Nanobody variants against elongation factor 1-beta

The starting design is a 118-residue nanobody that sits against the beta strands of elongation factor 1-beta from Thermoprotei, using all three of its CDR loops. Every structure and binding effect described here is predicted by computation, not measured.

Target sequence: MARVAVLIRVLPEDAELKPEELKNRIAEKLPQKYQIAQYQAEPIAFGLEALRMVIFMPEETEGGTEELETIIQSVPGVSQLDVLNVTRLQE

Starting nanobody: EVQLVESGGGVVQPGGSLRLSCAASGFAISTGPMYWYRQAAGIERELIATILADGTIHYVDSVKGRFTISRDNSENTMYLQMNSLRAEDTGLYYCARSDYQELFSKYWGQGTLVTVSS

Predicted complex (target, then binder):
Amino acid sequence: MARVAVLIRVLPEDAELKPEELKNRIAEKLPQKYQIAQYQAEPIAFGLEALRMVIFMPEETEGGTEELETIIQSVPGVSQLDVLNVTRLQE
Amino acid sequence: EVQLVESGGGVVQPGGSLRLSCAASGFAISTGPMYWYRQAAGIERELIATILADGTIHYVDSVKGRFTISRDNSENTMYLQMNSLRAEDTGLYYCARSDYQELFSKYWGQGTLVTVSS
Repeated sequence: MARVAVLIRVLPEDAELKPEELKNRIAEKLPQKYQIAQYQAEPIAFGLEALRMVIFMPEETEGGTEELETIIQSVPGVSQLDVLNVTRLQE
Repeated sequence: EVQLVESGGGVVQPGGSLRLSCAASGFAISTGPMYWYRQAAGIERELIATILADGTIHYVDSVKGRFTISRDNSENTMYLQMNSLRAEDTGLYYCARSDYQELFSKYWGQGTLVTVSS
């Protein structure tokens, strides 16, 4: 089954909520078809860091990234989410 | 600067075991996907094991149950425990890392040779 890599940037509601904790919260809510392949902190401003993630998901997912975005937005502490790129994985 | 260095290869008899290591520098291995590949003479590299940042692990069927991928984040090192080795496991073993934020950049180690022979 073909998969895509989705690059996502997530901003926390509170600067004290660090990217690692935010990633853990997101991982707890993600269905198994969404796998966190990669993550890193991205400094944005004084004291504020965004969480950047690469999520693997099936290419033929109904609605594209809509479900993924809805789930991440529902996670406590998520302020804003941006899908930056979607790229087909060559497996 | 990303660097990957494999070690632990050698000569073993069929049924034997080896543990390969992949020491990483320039990035934290826990934050992105890490891979083991192998290459027999005259054949393209074959992906054999994957571990993702969230801990998801995948093996190809030919090694499943015999090989175990793991990582030690404090030593920034990935391992491949190879048990019940067979002659067809002979080859050059590479670790690799993908960085999907740089448009599918892939980083490779130099390889470590595993020879399984009577």

Numbering is sequential along each chain, not by an antibody scheme, and changes are always to the binder. Binder T31 in CDR1 and A53 and D54 in CDR2 form backbone-to-backbone hydrogen bonds with target Y39, A37 and I36, respectively. Binder P33 rests against target Q38, L52 against target Q35, A37 and F56, and T56 against target Q35.

In CDR3, D99 and the backbone of Y100 hydrogen-bond to target Q38, while Y100 also lies against target V54, F56 and L89. Binder Q101 touches target L7 and hydrogen-bonds to target Q40 and R52, and binder F104 meets target T87.

Trial 1 combines L52→F, D54→N and L103→Q, and strongly underperforms the start in silico. The variant has no reliable placement. L103 only grazed target N85, so the CDR2 changes are likelier causes: phenylalanine may crowd target A37 and F56, and asparagine may alter the side-chain bond to the backbone of target I36.

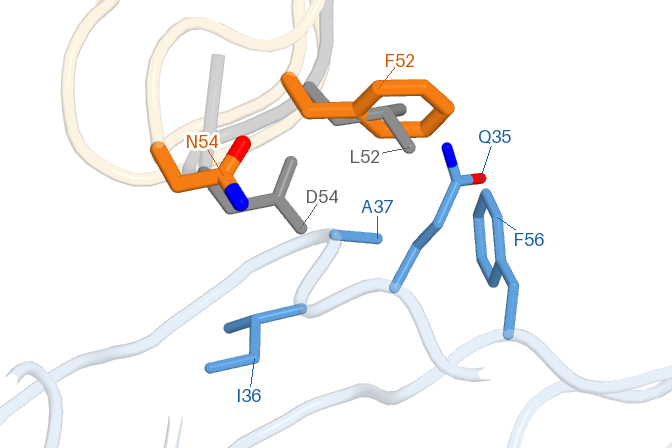
L52→F and D54→N, with old side chains gray, new ones orange, and target Q35, I36, A37 and F56 blue. Dashes in these pictures mark polar contacts in a single prediction; the description keeps to bonds found in a majority of the models.

Trial 2 makes Y100→T alone, which the calculation heavily disfavors. No dependable pose emerges. Tyrosine covered the nonpolar patch of target V54, F56 and L89, and a short, partly polar threonine probably cannot cover the same surface.

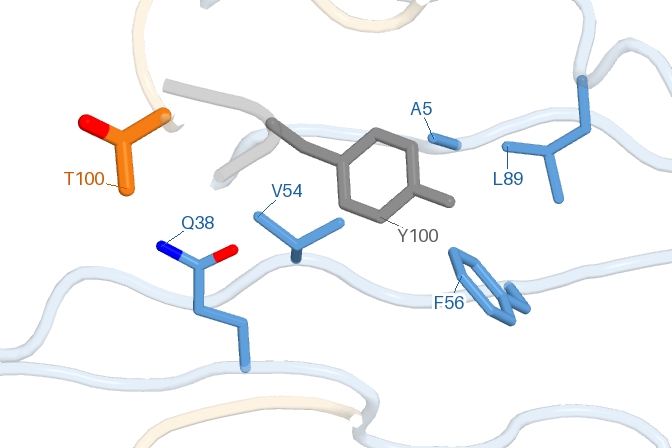
Y100→T overlaid on the earlier pose, near target Q38, V54, F56 and L89.

Trial 3 pairs A28→T with F104→V and outperforms the start in silico, so both changes enter the running best. Position 28 has no persistent target contact before or after, and the smaller valine gives up the contact F104 made with target T87. The contacts do not explain the gain, and neither change can be credited alone.

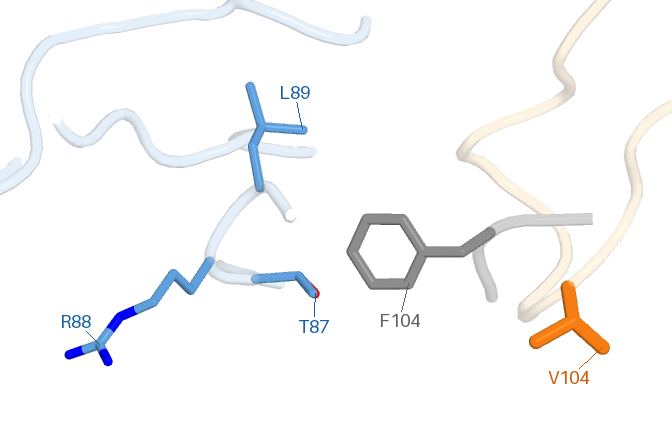
F104→V beside target T87, R88 and L89.

Trial 4, D54→S with Y100→R, is strongly disfavored by the calculation. Its binding mode is uncertain. Serine may be too short to repeat the aspartate's bond to the backbone of target I36, and arginine would bring a charge to the nonpolar patch that tyrosine occupied.

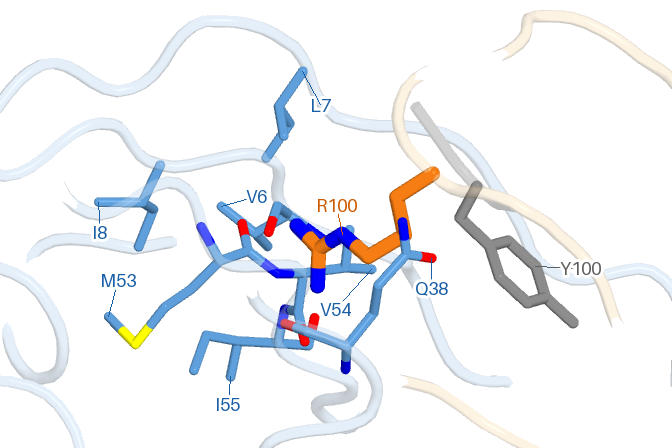
Y100→R placed on the earlier pose, near target L7, Q38 and V54.

In trial 5, G32→V underperforms the running best by a wide margin in silico. The model cannot settle on a placement. G32 only brushed target A37 and Q38, but it adjoins the backbone-bonded T31. There may be no room for a side chain, or the loop may need a backbone shape that glycine adopts most easily.

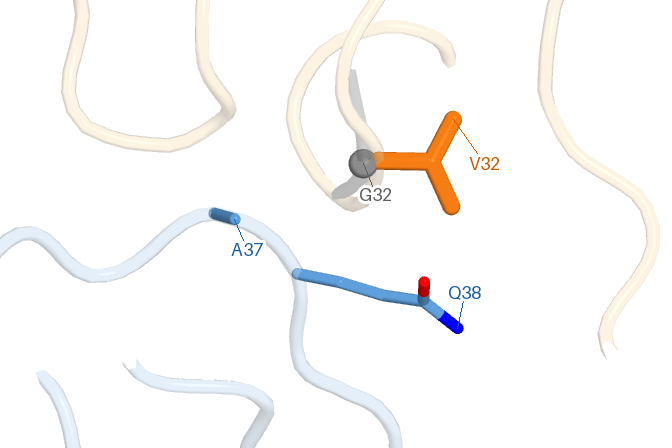
G32→V superposed on the earlier pose, beside target A37 and Q38.

Trial 6 makes Y100→L, which the calculation favors, and it joins the running best. Leucine keeps the backbone bond to target Q38 and the packing against V54 and F56, and it leans on Q38 instead of L89. Elsewhere, binder P33, L52 and Q101 lose packing against target Q38, Q35 and Q40, respectively. The patch appears to need a sizeable hydrophobic group, though not necessarily a ring.

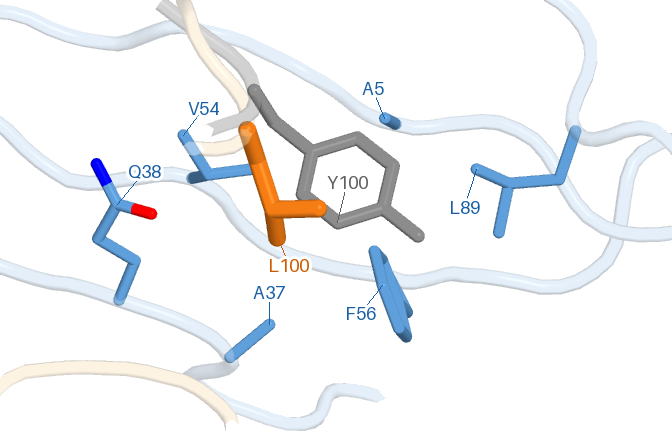
Y100→L among target Q38, V54, F56 and L89.

Trial 7 brings together D54→V, D99→T and L100→E, and greatly underperforms in silico. There is no trustworthy pose to inspect. The changes remove the aspartates that bonded to target I36 and Q38 and offer a carboxylate to nonpolar V54 and F56 on the target. Any of these could be costly.

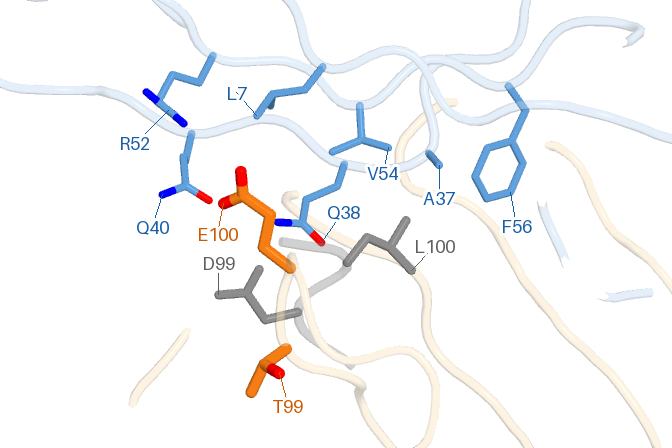
L100→E and D99→T on the earlier pose, near target Q38, R52, V54 and F56.

Trial 8 introduces S30→G, T31→A and T56→F, a set the calculation strongly disfavors. Placement becomes unreliable. S30 scarcely reached target Y39, whereas T31 packed against it and T56 against target Q35. Lost packing at 31 or excess bulk at 56 is plausible, but the effects are not separated.

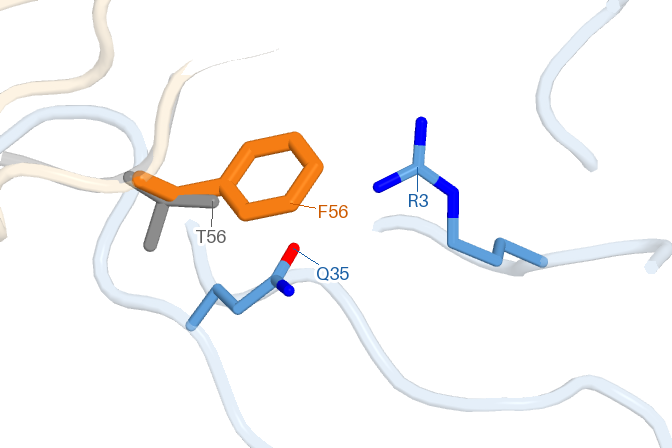
T56→F overlaid on the earlier pose, beside target R3 and Q35.

With G32→T and D54→A, trial 9 underperforms heavily in silico. No clear binding mode results. Threonine branches like the valine tried earlier at 32, and alanine has no side-chain group able to bond to target I36, so both may contribute.

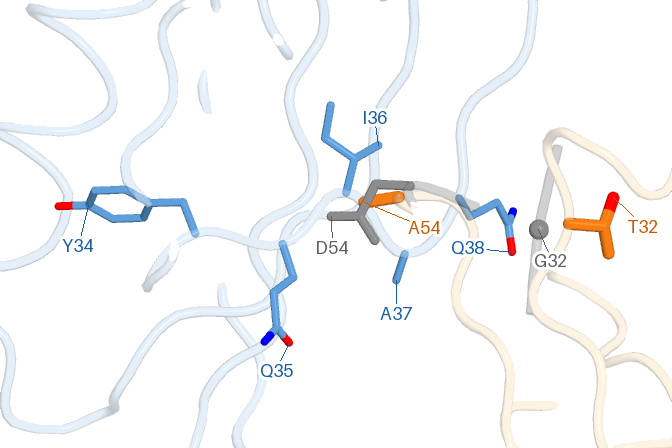
D54→A and G32→T on the earlier pose, along target Q35, I36, A37 and Q38.

Trial 10 tests G32→K alone, and the calculation disfavors it sharply. Glycine's light contact with target A37 and Q38 gives way to an uncertain placement. Lysine is unbranched and flexible, which suggests that the difficulty at 32 goes beyond branching.

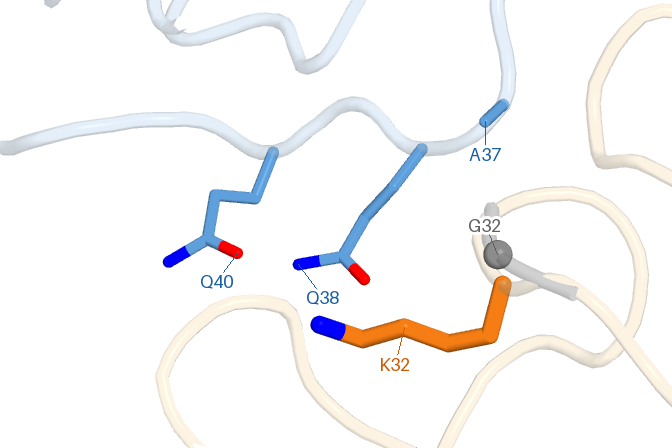
G32→K placed on the earlier pose, near target A37, Q38 and Q40.

Trial 11 isolates D54→V, which greatly underperforms the running best in silico. Valine retains the backbone pairing and packing with target I36, but loses the side-chain bond to that residue's backbone and the contact with target Q35. New packing by binder P33 on target Q38 and Q101 on target V54 does not compensate. A carboxylate can accept a hydrogen bond from a backbone NH and valine cannot, which likely accounts for part of the loss.

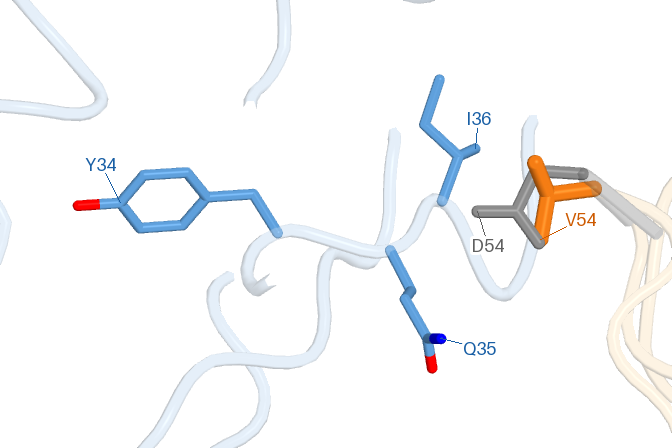
D54→V beside target Y34, Q35 and I36.

Trial 12 makes Q101→L and comes out about level in silico, so the running best keeps Q101. Glutamine's hydrogen bonds to target Q40 and R52 and its contact with L7 are replaced by packing against target Q38, Q40, R52 and V54. Binder P33 also gains contact with target Q38. Nonpolar packing seems to repay the lost polar bonds.

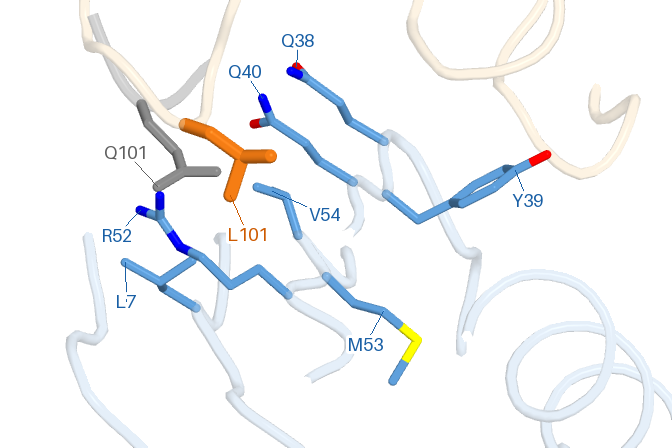
Q101→L among target L7, Q38, Q40, R52 and V54.

Trial 13 couples T31→Q with G32→A and is heavily disfavored by the calculation. Q31 keeps the backbone bond and packing with target Y39, and A32 still just grazes target A37 and Q38. Binder P33 and A53 gain packing on that stretch, while L100 stops packing against target Q38. These small shifts do not clearly explain so large a loss.

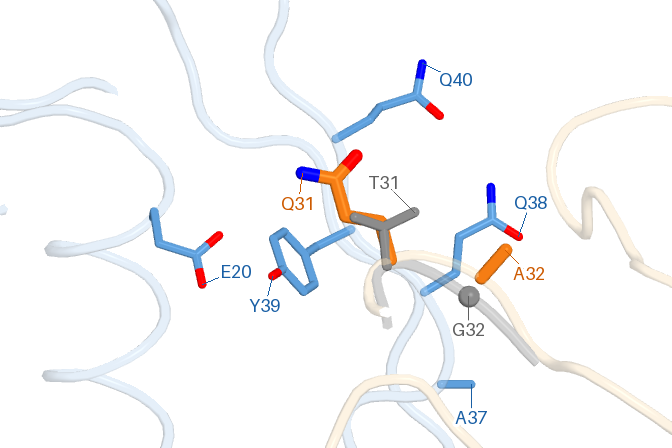
T31→Q and G32→A near target A37, Q38 and Y39.

In trial 14, L52→N, D54→M and T56→Y together underperform severely in silico. The variant cannot be placed with confidence. Asparagine is a polar substitute for a leucine that lay against target A37 and F56, methionine lacks the carboxylate that bonded to target I36, and tyrosine adds bulk beside target Q35. Their individual costs are unknown.

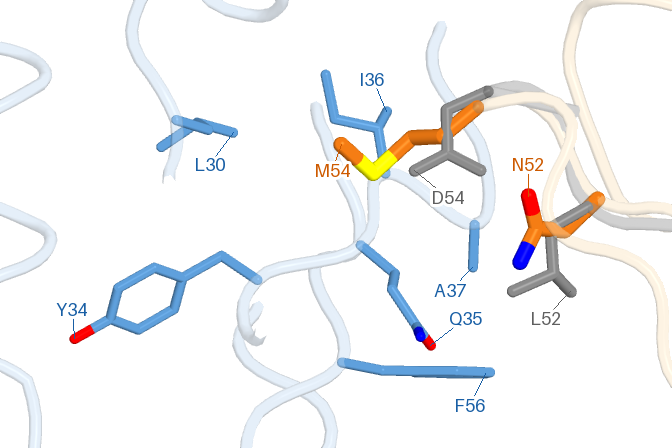
D54→M and L52→N on the earlier pose, near target Q35, I36, A37 and F56.

Trial 15 combines S30→G, S98→T and L100→Y. The calculation favors the set, and all three pass into the running best. Positions 30 and 98 remain in glancing contact with target Y39 and Q38, respectively. Tyrosine keeps the backbone bond to target Q38 and the packing on V54 and F56, and trades packing on Q38 for A5 and L89.

Binder L52 regains target Q35, Q101 leaves target L7 and bonds through its backbone to target N85, and E102 forms a salt bridge with target R52. This broader interface may explain the gain, but tyrosine cannot take sole credit, particularly as leucine outperformed it in silico in trial 6.

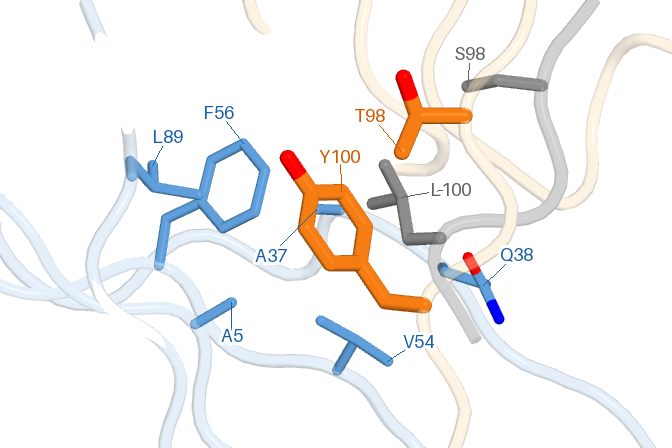
L100→Y and S98→T near target A5, Q38, V54, F56 and L89.

Trial 16, T31→F with P33→N, underperforms the running best by a large margin in silico. Its pose is unresolved. Phenylalanine may be too large where threonine met target Y39, and losing proline, which only skimmed target A37 and Q38, may loosen CDR1.

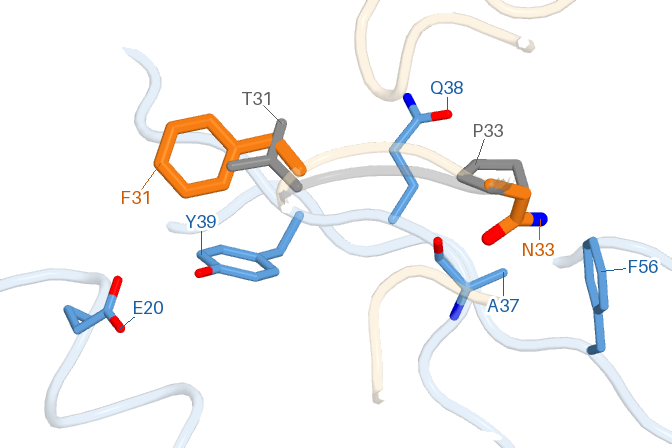
T31→F and P33→N on the earlier pose, near target A37, Q38 and Y39.

Trial 17 pairs D99→K with Y100→L, and the calculation strongly disfavors it. Lysine loses the aspartate's bond to target Q38 and finds no lasting partner. Leucine now lies against target Q38 and Q40, without the nonpolar patch or the backbone bond. Binder Q101 loses its bonds to target Q40 and N85, and A53 its packing on target A37. Since leucine was favored earlier, D99→K is the likelier cause, although the surrounding sequence differs.

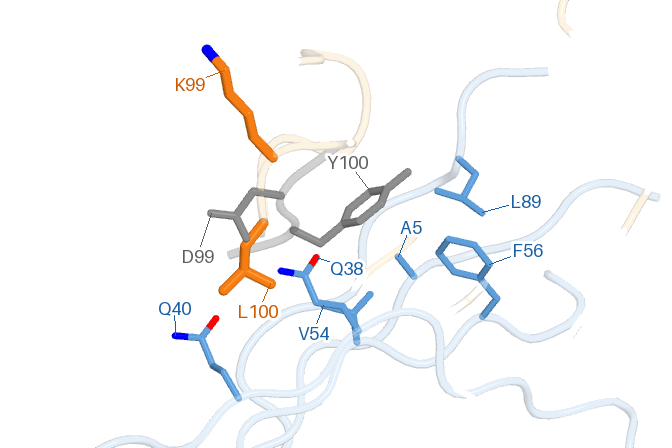
Y100→L and D99→K near target Q38, Q40, V54 and F56.

Trial 18 makes A53→F, H58→F and T98→R, which together greatly underperform in silico. No reliable complex emerges. H58 and T98 made only marginal contact, whereas A53 paired its backbone with target A37 and nestled against target Y39. A ring at 53 could force those backbones apart.

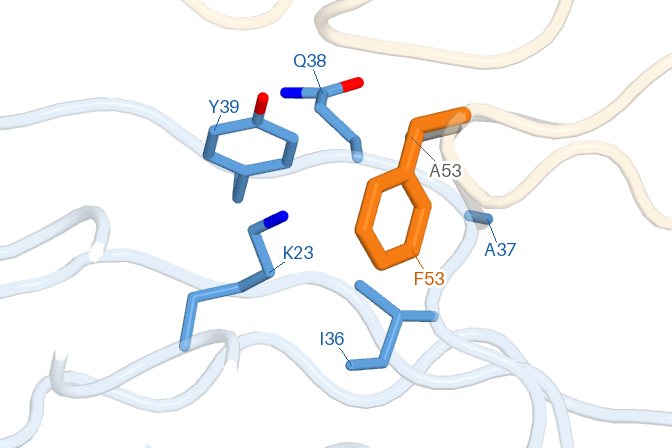
A53→F superposed on the earlier pose, near target I36, A37 and Y39.

Trial 19 combines G32→F, L52→M and A53→F, and is heavily disfavored by the calculation. The placement is again uncertain. Rings replace two very small residues beside target A37, so crowding is a reasonable inference. Whether methionine could take over leucine's packing on target Q35, A37 and F56 stays open.

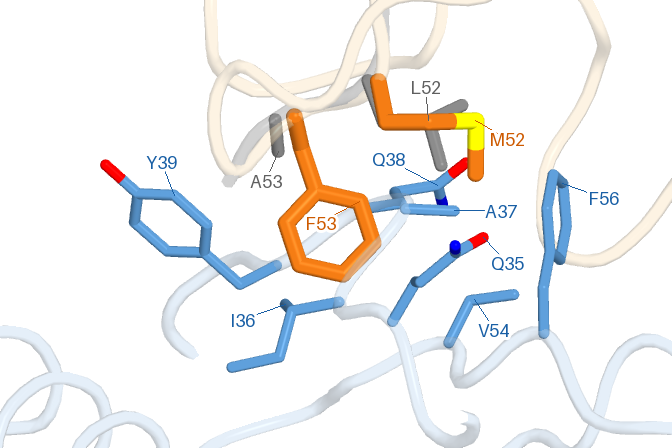
A53→F and L52→M on the earlier pose, near target Q35, A37, Y39 and F56.

The overall best is the design from trial 15, which far outperforms the start in silico and has a confidently predicted interface. It carries A28→T, S30→G, S98→T and F104→V, with position 100 back at tyrosine. In this model, V104 reaches target T87, and the backbone of E102 bonds to target N85.

Final nanobody: EVQLVESGGGVVQPGGSLRLSCAASGFTIGTGPMYWYRQAAGIERELIATILADGTIHYVDSVKGRFTISRDNSENTMYLQMNSLRAEDTGLYYCARTDYQELVSKYWGQGTLVTVSS

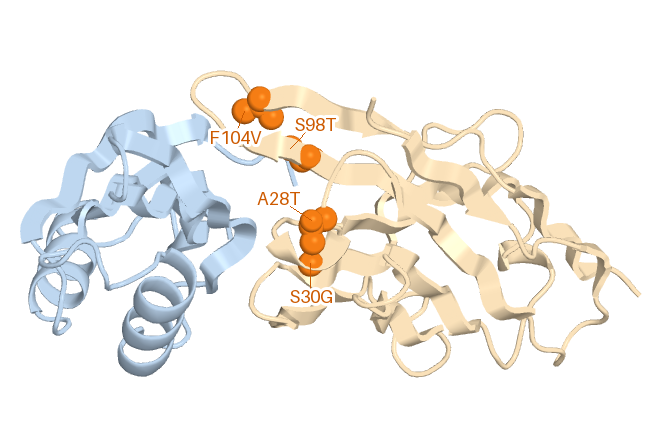
The final complex, with the target pale blue, the binder pale orange and side chains that differ from the start as orange spheres.

The predictions favor a binder that pairs its backbone with target I36, A37 and Y39 through positions 54, 53 and 31. Aspartate suits 54, apparently because its side chain adds a bond to the target backbone. Glycine suits 32 despite its slight contact, as every variant replacing it is strongly disfavored. Keeping binder T31, P33, L52, A53 and T56 also fits the results, though these are only ever changed alongside other residues.

In CDR3, the predictions favor tyrosine or leucine at 100 over target V54 and F56, with D99 beside it bonding to target Q38. Position 101 accepts either hydrogen-bonding glutamine or nonpolar leucine near target Q40 and R52. The best design also sets acidic E102 against target R52 and needs no ring at 104. The changes to avoid, by these calculations, are a side chain at 32, loss of the carboxylate at 54 and a short polar residue at 100. With less certainty, because the evidence comes from combined changes, so are a charge at 100, lysine at 99 and bulky rings at 31, 53 or 56.